Side-chain swaps in a minibinder against a GyrI-like domain

An exposed strand poses a particular chemical problem. Its backbone offers hydrogen bonds to almost any partner strand, so recognition also depends on side chains that suit the surrounding mix of oily, polar and charged groups. Here such a site, made of strands bordered by a helix and loops, belonged to a bacterial GyrI-like small molecule binding domain-containing protein, and the partner was a 94-residue minibinder. All structures and binding effects described here were inferred by computation, not observed in experiments.

Target sequence: MELCVQCLHLGSYGKEPATMAKMHAFIEDSGYELDFQEGRHHHEIYLSDPRRVAPDKLKTILRVPVK

Starting binder: DEPEVLLEQQLLLQDAAGTDRLFRFEIVADKDDPGTVFAFVYDEDDDLVAVLIESTDRDGARYSREELERIAREFAASIEVFLRGDADAFRFIQ

A model of the two together, with the target as the first chain:
């Protein structure tokens, strides 16, 4: 795997932009930048069934490529 | 119609205690969108743990065996970080 940054998002999908903003700040503060290009994308890994889990209890891994 | 299974692998992942845990990774084709696959992870009790959806922008392309194996390894790496229990930390992975 080429270099990425990952975190766990706990909460509704609609609150993901707030988590992404924190992740982007962490990346910049660490001296890296986003590396979105052909073949390198944002990924979401779903750990909770939204039909069974309340939105504020959903768990989603967010992963972005960096350089 | 059974879903087309493109790859099935068993992988050992370490939990927070350093214990190897066996997981079954299964990648299936989306019958209606040839550029999309679904990756599923099952634990030793055959319970579904996680789902990843992967898509390519390449026109008409299907994933090669090597690409599917890479998708599974990258998916496993992300799951292993989660299993180690430092859930709210930002992590570099490679």
């Amino acid at each position: 795997m080429e270099l990425c940054v990952q975190c766990l998002h706990l909460g509704s999908y609609g609150k993901e932009p707030a988590t992404m903003a924190k992740m982007h700040a962490f990346i910049e503060d660490s001296g890296y930048e986003l590396d979105f290009q052909e073949g390198r994308h944002h990924h979401e890994i779903y750990l909770s069934d939204p039909r069974r889990v309340a939105p504020d209890k959903l768990k989603t891994i967010l992963r972005v490529p960096v350089k | 119609d059974e879903p087309e299974v493109l790859l099935e692998q068993q992988l050992l992942l370490q939990d927070a205690a350093g214990t190897d845990r066996l997981f079954r990774f299964e990648i299936v084709a989306d019958k209606d969108d040839p550029g999309t696959v679904f990756a599923f992870v099952y634990d030793e009790d055959d319970d579904l743990v996680a789902v990843l959806i992967e898509s390519t922008d390449r026109d008409g392309a299907r994933y090669s065996r090597e690409e599917l194996e890479r998708i599974a390894r990258e998916f496993a790496a992300s799951i292993e970080v989660f299993l180690r229990g430092d859930a709210d930390a930002f992590r570099f992975i490679q």

Each trial made one or more swaps in the parent sequence, meaning the best binder up to that point, and was compared with it.

The first trial was F92I, in the binder's fifth strand. Phe92 lay in a largely hydrophobic pocket formed by target Leu3, Val5, Phe26, Ser30, Tyr32 and Val66. The swap was predicted to weaken binding. Ile92 reached only Leu3 and Tyr32, and neighboring binder Ile93 lost its packing against target Cys4 and Arg63. A short, branched side chain probably could not fill the space left by the ring.

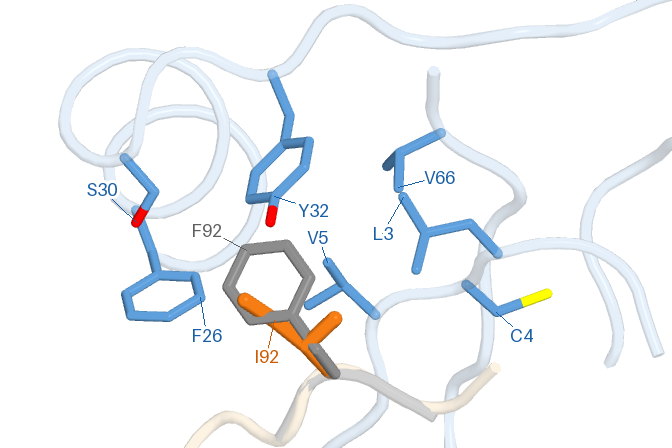
F92I is shown with the old side chain in gray, the new one in orange and target residues, including Leu3, Phe26 and Tyr32, in blue. Each close-up shows one of several predicted models, with close polar atoms joined by dashes; the text counts only contacts that most of the models share.

The second trial, F92L, put a different aliphatic residue in the same pocket. It came out behind in the prediction. Leu92 touched target Leu3, Val5 and Tyr32 but missed Phe26, Ser30 and Val66. Together, these swaps suggested that the pocket needed the reach of the aromatic ring as well as its hydrophobicity.

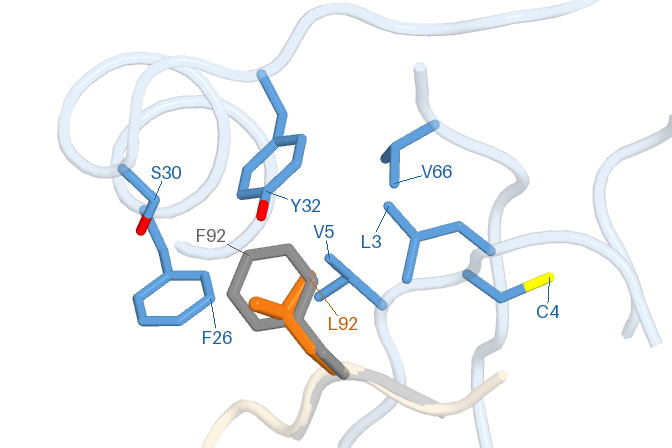
F92L is shown among target Leu3, Val5, Phe26, Tyr32 and Val66.

The third trial made V51H in the binder's fourth strand, where Val51 formed a backbone hydrogen bond with target Tyr46. This was predicted to strengthen binding and was carried forward. His51 kept that bond and also rested against Tyr46, so the gain plausibly came from adding ring contact to the strand pairing. Nearby, binder Ala50 gained contact with target Leu47, while binder Leu52 lost contact with target His43.

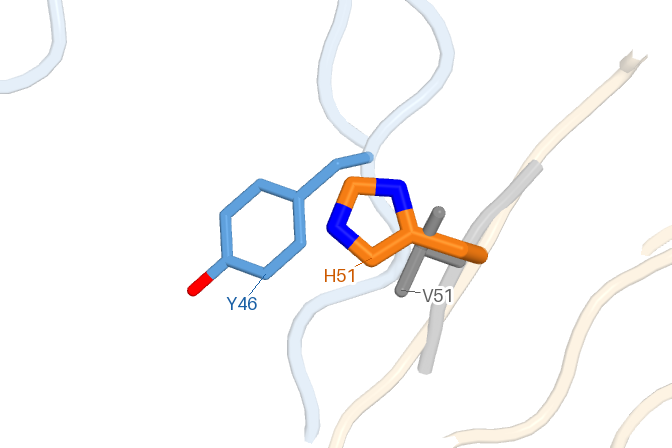
V51H is shown beside target Tyr46.

Next came L52E, at the adjacent strand position, where leucine lay against target Ile45. The variant came out ahead in the prediction and became the parent sequence. Glu52 still touched Ile45 and added a hydrogen bond to target His43. Glutamate seemed to suit this mixed surface, offering methylene groups to one neighbor and a carboxylate to the other.

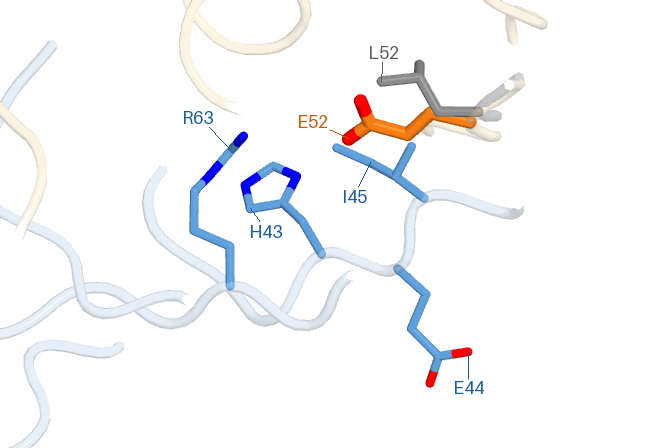
L52E is shown with target His43, Glu44, Ile45 and Arg63.

The fifth trial, E74H, fell in the binder's first helix. Glu74 touched target Met1 and made both a backbone hydrogen bond and a salt bridge with target Arg63. The swap was predicted to weaken binding greatly. His74 retained the other contacts and hydrogen bonded to the Met1 backbone, but the salt bridge was gone, which was the likely cost.

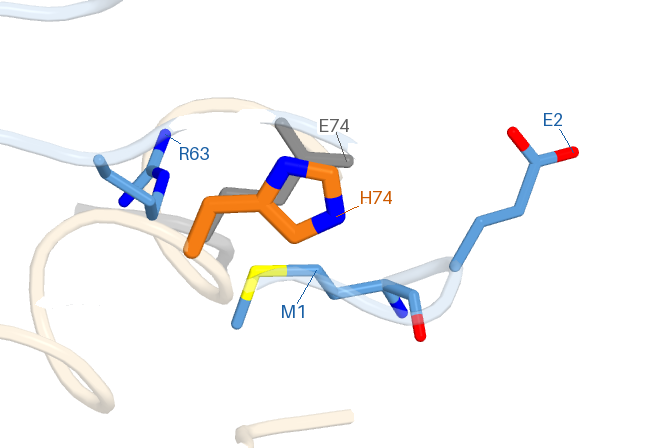
E74H is shown with target Met1, Glu2 and Arg63.

The sixth trial combined D88N/F90V/R91F. In a binder loop, Asp88 grazed target Leu10, and Phe90 nestled against target Cys7, Lys22, Met23 and Phe26. Binder Arg91, in the fifth strand, paired its backbone with that of target Gln6. The combination came out behind in the prediction. Asn88 made only glancing contacts, Val90 kept the same partners, and Phe91 added packing on Gln6. Reduced bulk at position 90 may have mattered, but the contacts gave no clear explanation.

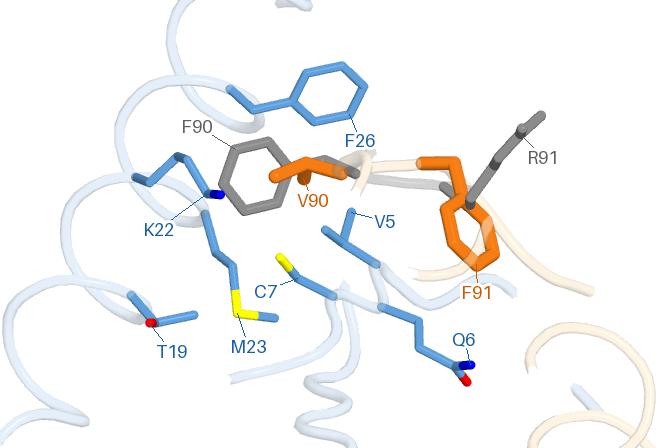
F90V and R91F are shown with target Gln6, Cys7, Lys22, Met23 and Phe26.

The seventh trial made E54S/D57E/R91Y. Binder Glu54, in the fourth strand, hydrogen bonded to target His43, loop residue Asp57 brushed target Glu38 and Gly39, and Arg91 paired with target Gln6. Predicted binding was about unchanged, and the parent sequence stayed. Ser54 had no lasting contact, Glu57 packed against and hydrogen bonded to target His41 but sat near the negative Glu38, and Tyr91 kept the backbone bond. Gains and losses may have cancelled.

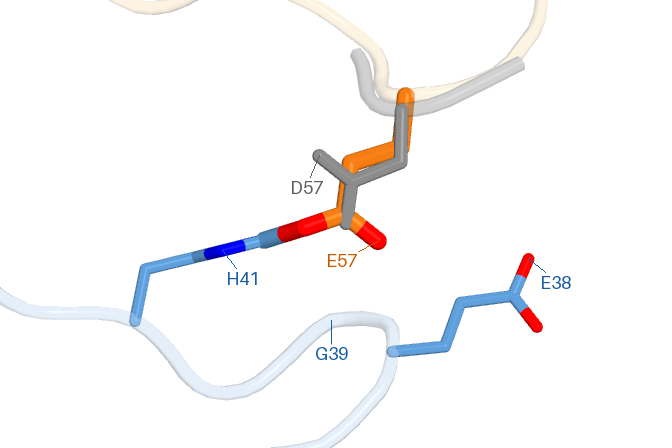
D57E is shown with target Glu38, Gly39 and His41.

The eighth trial was I93L. In the fifth strand, Ile93 touched target Met1, Cys4 and Gln6 and shared a backbone hydrogen bond with Cys4. The prediction put the variant behind. Leu93 preserved the bond but no longer packed against Cys4. Isoleucine branches closer to the backbone, which probably suited both this surface and the strand conformation.

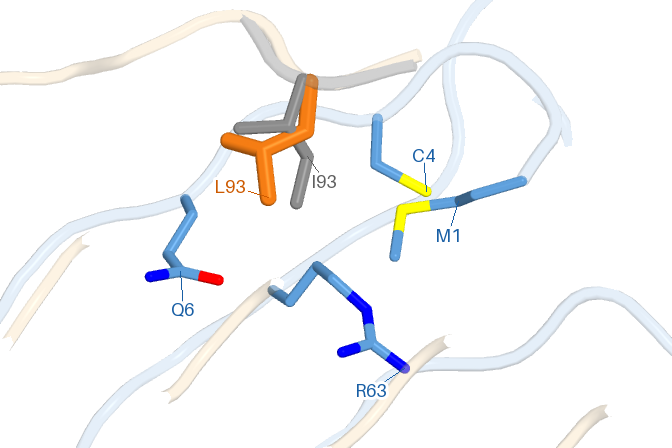
I93L is shown with target Met1, Cys4, Gln6 and Arg63.

The ninth trial made D88N alone, at the loop position that skimmed target Leu10. It came out level in the prediction and was not kept. Asn88 remained peripheral, just reaching target Leu8 and Leu10. This suggested that the setback in the sixth trial had come from F90V, R91F or both.

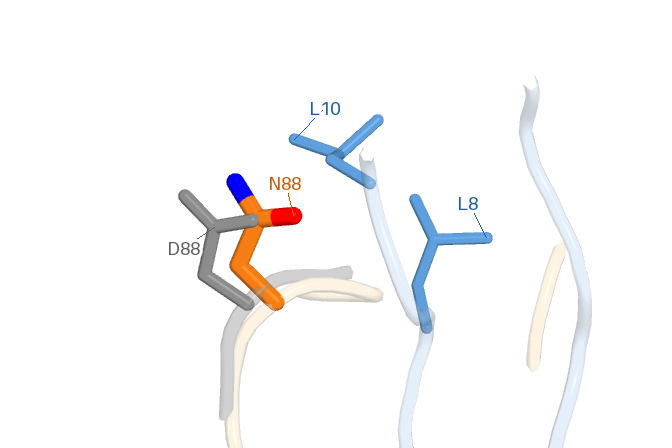
D88N is shown near target Leu8 and Leu10.

The tenth trial joined E54Y/F75L/R91I. Glu54 hydrogen bonded to target His43, Phe75 in the first helix leaned on target Ile45, and Arg91 paired with target Gln6. The set was predicted to strengthen binding, and all three swaps entered the parent sequence. Tyr54 lay against His43, while Leu75 and Ile91 preserved the earlier contacts. Binder Glu52 gained packing on target His43 and Glu44, and binder Asp57 bonded to the backbone of target Gly39. A closer fit around His43 or isoleucine's preference for strands could have helped, but no swap was isolated.

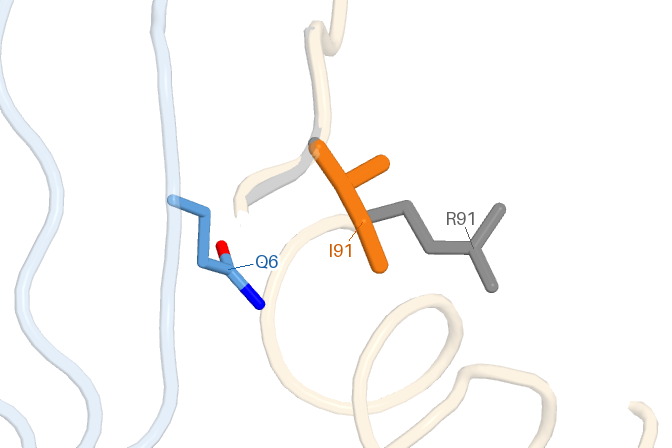
R91I is shown beside target Gln6.

The eleventh trial was Y54F/D57P/I91T. Tyr54 touched target His43, Asp57 bonded to target Gly39 while lying against the like-charged Glu38, and Ile91 paired with target Gln6. The prediction showed little change, so the swaps were dropped. Phe54 only grazed His43, Pro57 made no steady contact, and Thr91 kept the pairing. Either the lost contacts were worth little, or relief of charge repulsion may have offset them.

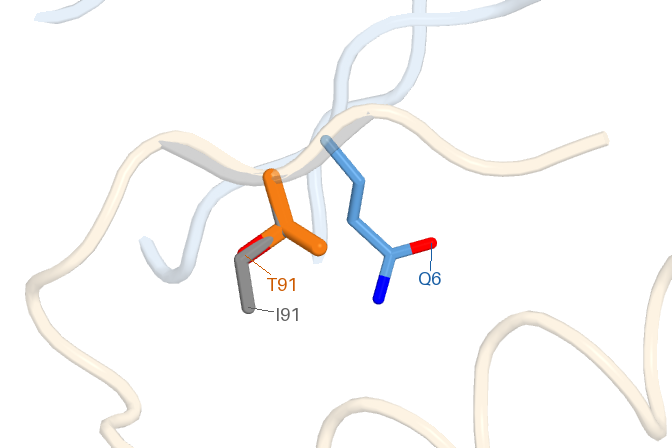
I91T is shown beside target Gln6.

The twelfth trial, E74K, reversed the charge of the helix residue that touched target Met1 and formed a salt bridge with target Arg63. It was predicted to weaken binding. Lys74 packed against Arg63 and found a salt bridge and a hydrogen bond with target Glu2, while binder Ile93 and Gln94 lost contact with target Met1 and Leu3, respectively. As with histidine, new bonds apparently did not make up for removing the acid near Arg63.

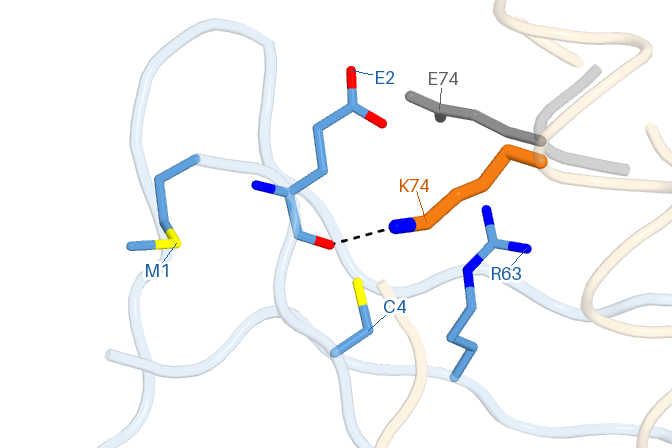
E74K is shown with target Met1, Glu2, Cys4 and Arg63.

The thirteenth trial made R58K/I91E. Loop residue Arg58 lightly touched target Glu38, and Ile91 had its backbone bond to target Gln6. The pair came out behind in the prediction. Both new residues kept those contacts, although binder Val81 lost its packing on Gln6. The contacts explained little; glutamate's lower preference for strands was one possible cause.

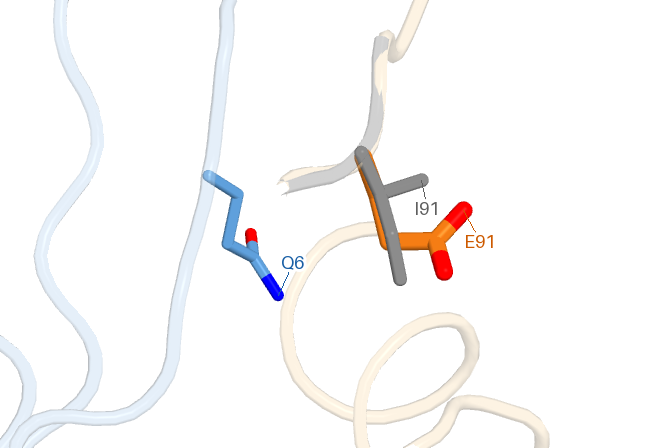
I91E is shown beside target Gln6.

The fourteenth trial was A50E, in the fourth strand, where alanine made light contact with target Ile45, Tyr46 and Leu47. It fell far behind in the prediction. The binder could not be placed on the target with confidence, so no new contacts could be read. There may have been no room for a long, charged side chain beside this hydrophobic stretch.

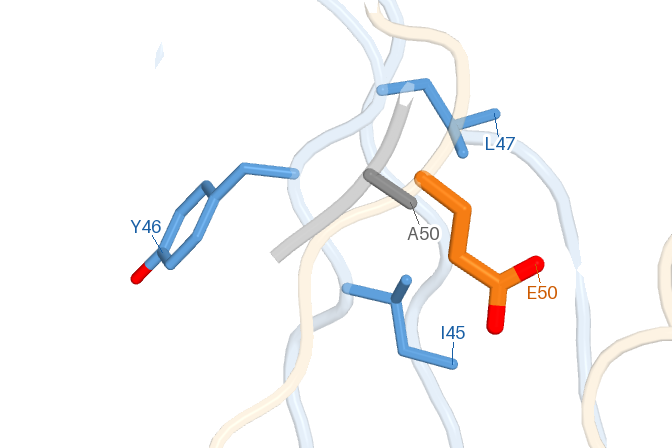
A50E is shown with target Ile45, Tyr46 and Leu47.

The fifteenth trial combined E52S/F82K. Glu52 hydrogen bonded to target His43 and lay along His43, Glu44 and Ile45, while Phe82 in the first helix covered target Leu8, Leu47 and Ile61. These swaps were predicted to weaken binding. Ser52 kept Ile45 but traded His43 for a bond to the Glu44 backbone, and Lys82 lost Leu8 while bringing charge to an oily patch. Either change could have been responsible.

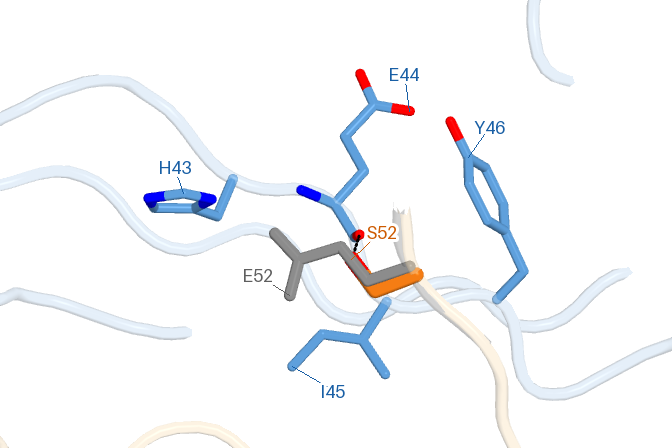
E52S is shown with target His43, Glu44, Ile45 and Tyr46.

The sixteenth trial, F82A, changed only the residue covering target Leu8, Leu47 and Ile61. A large weakening of binding was predicted. Ala82 reached Ile61 alone, and binder Val81 lost contact with target Gln6. The ring therefore appeared to be a hydrophobic anchor that a methyl group could not replace.

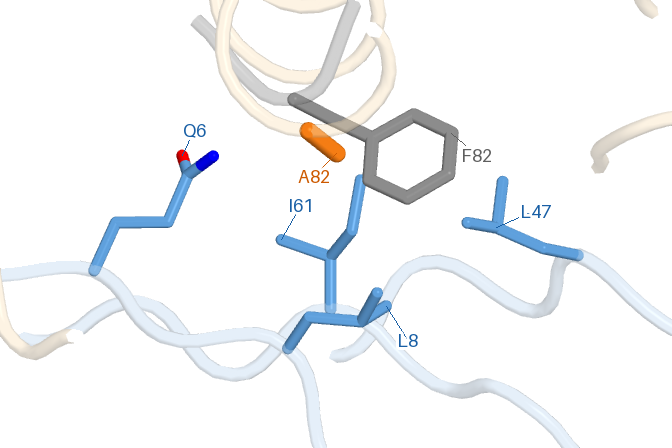
F82A is shown with target Gln6, Leu8, Leu47 and Ile61.

The seventeenth trial made A50F/F82T/F92Y, changing the alanine near target Tyr46, the ring over target Leu8, Leu47 and Ile61, and the ring in the pocket lined by target Phe26 and Tyr32. The variant came out far behind in the prediction, with no reliable arrangement of the complex. Crowding at position 50, lost bulk at 82 or a buried hydroxyl at 92 might each have contributed.

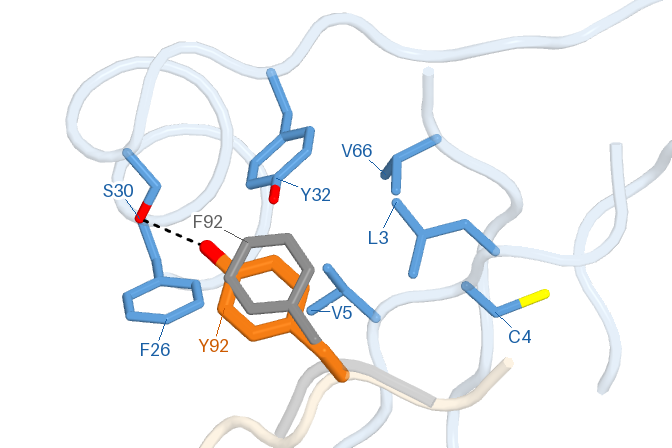
F92Y is shown among target Leu3, Val5, Phe26, Tyr32 and Val66.

The eighteenth trial, E52Q, substituted an amide for the acid that bonded to target His43 and lay along His43, Glu44 and Ile45. It was predicted to weaken binding. Gln52 kept the hydrogen bond and the Ile45 contact but lost the other packing. Because glutamine has nearly the same shape, and leucine had also trailed glutamate, the negative charge near His43 probably mattered.

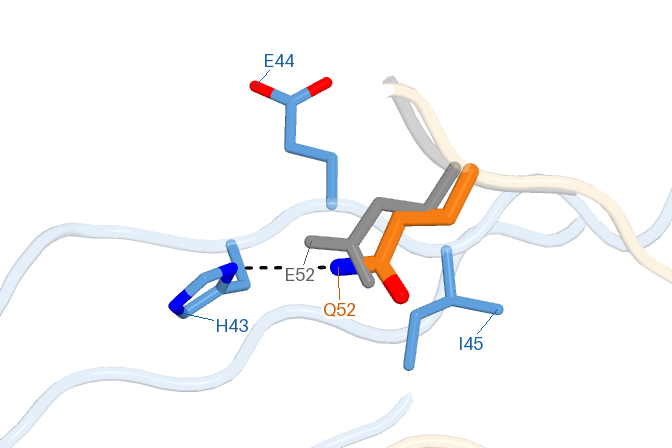
E52Q is shown with target His43, Glu44 and Ile45.

The nineteenth trial was Y54S/A77R. Tyr54 rested on target His43, and Ala77 in the first helix scarcely reached target Met1. The pair came out ahead in the prediction and was kept. Arg77 packed against Met1 and binder Ile93 gained packing on target Gln6, whereas Ser54 had no lasting contact and binder Glu52 and Val81 lost some packing. Arginine's longer reach was a plausible source of the gain, though neither swap was tested alone.

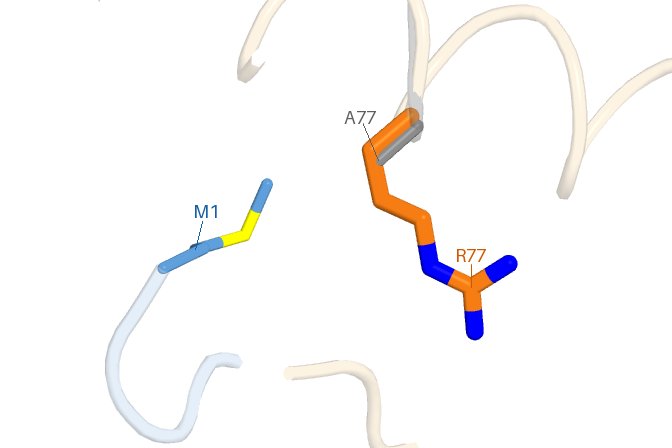
A77R is shown beside target Met1.

That variant was the best overall. It carried V51H/L52E/E54S/F75L/A77R/R91I relative to the starting binder and came out far ahead of it in the prediction, with a confidently modelled interface.

Final binder: DEPEVLLEQQLLLQDAAGTDRLFRFEIVADKDDPGTVFAFVYDEDDDLVAHEISSTDRDGARYSREELERIARELARSIEVFLRGDADAFIFIQ

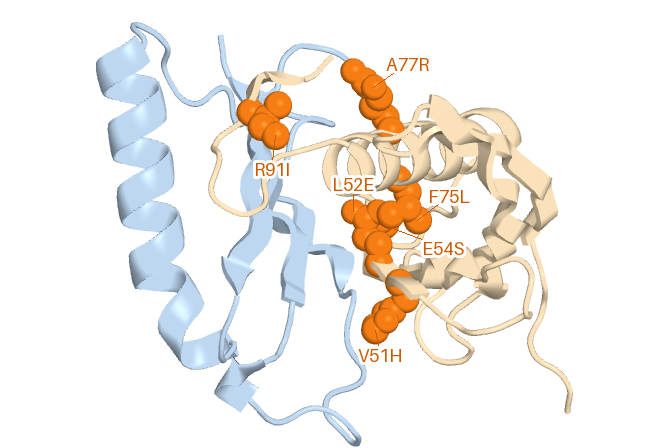
The whole final complex is shown with the target in pale blue, the binder in pale orange and side chains that differ from the start as orange spheres.

The predictions favored a binder that paired with target strands, through position 51 to target Tyr46 and positions 91 and 93 to target Gln6 and Cys4, and that filled the adjoining hydrophobic surfaces. Binder Phe82 and Phe92 were the clearest anchors, isoleucine was preferred to leucine at 93, and Phe90 had less direct support. Binder Ser78 hydrogen bonded to target Gln6 and Arg63 but was never varied.

Among polar binder residues, the predictions favored histidine at 51 and glutamate at 52 and 74, although the salt bridge from Glu74 was not evident in the final model. Leu75, Arg77 and Ile91 were favored only within combinations, and positions 54, 57 and 88 appeared tolerant. The changes to avoid, by these predictions, were shrinking the aromatic anchors, removing the acids at 52 or 74, and placing glutamate, or perhaps any large side chain, at position 50.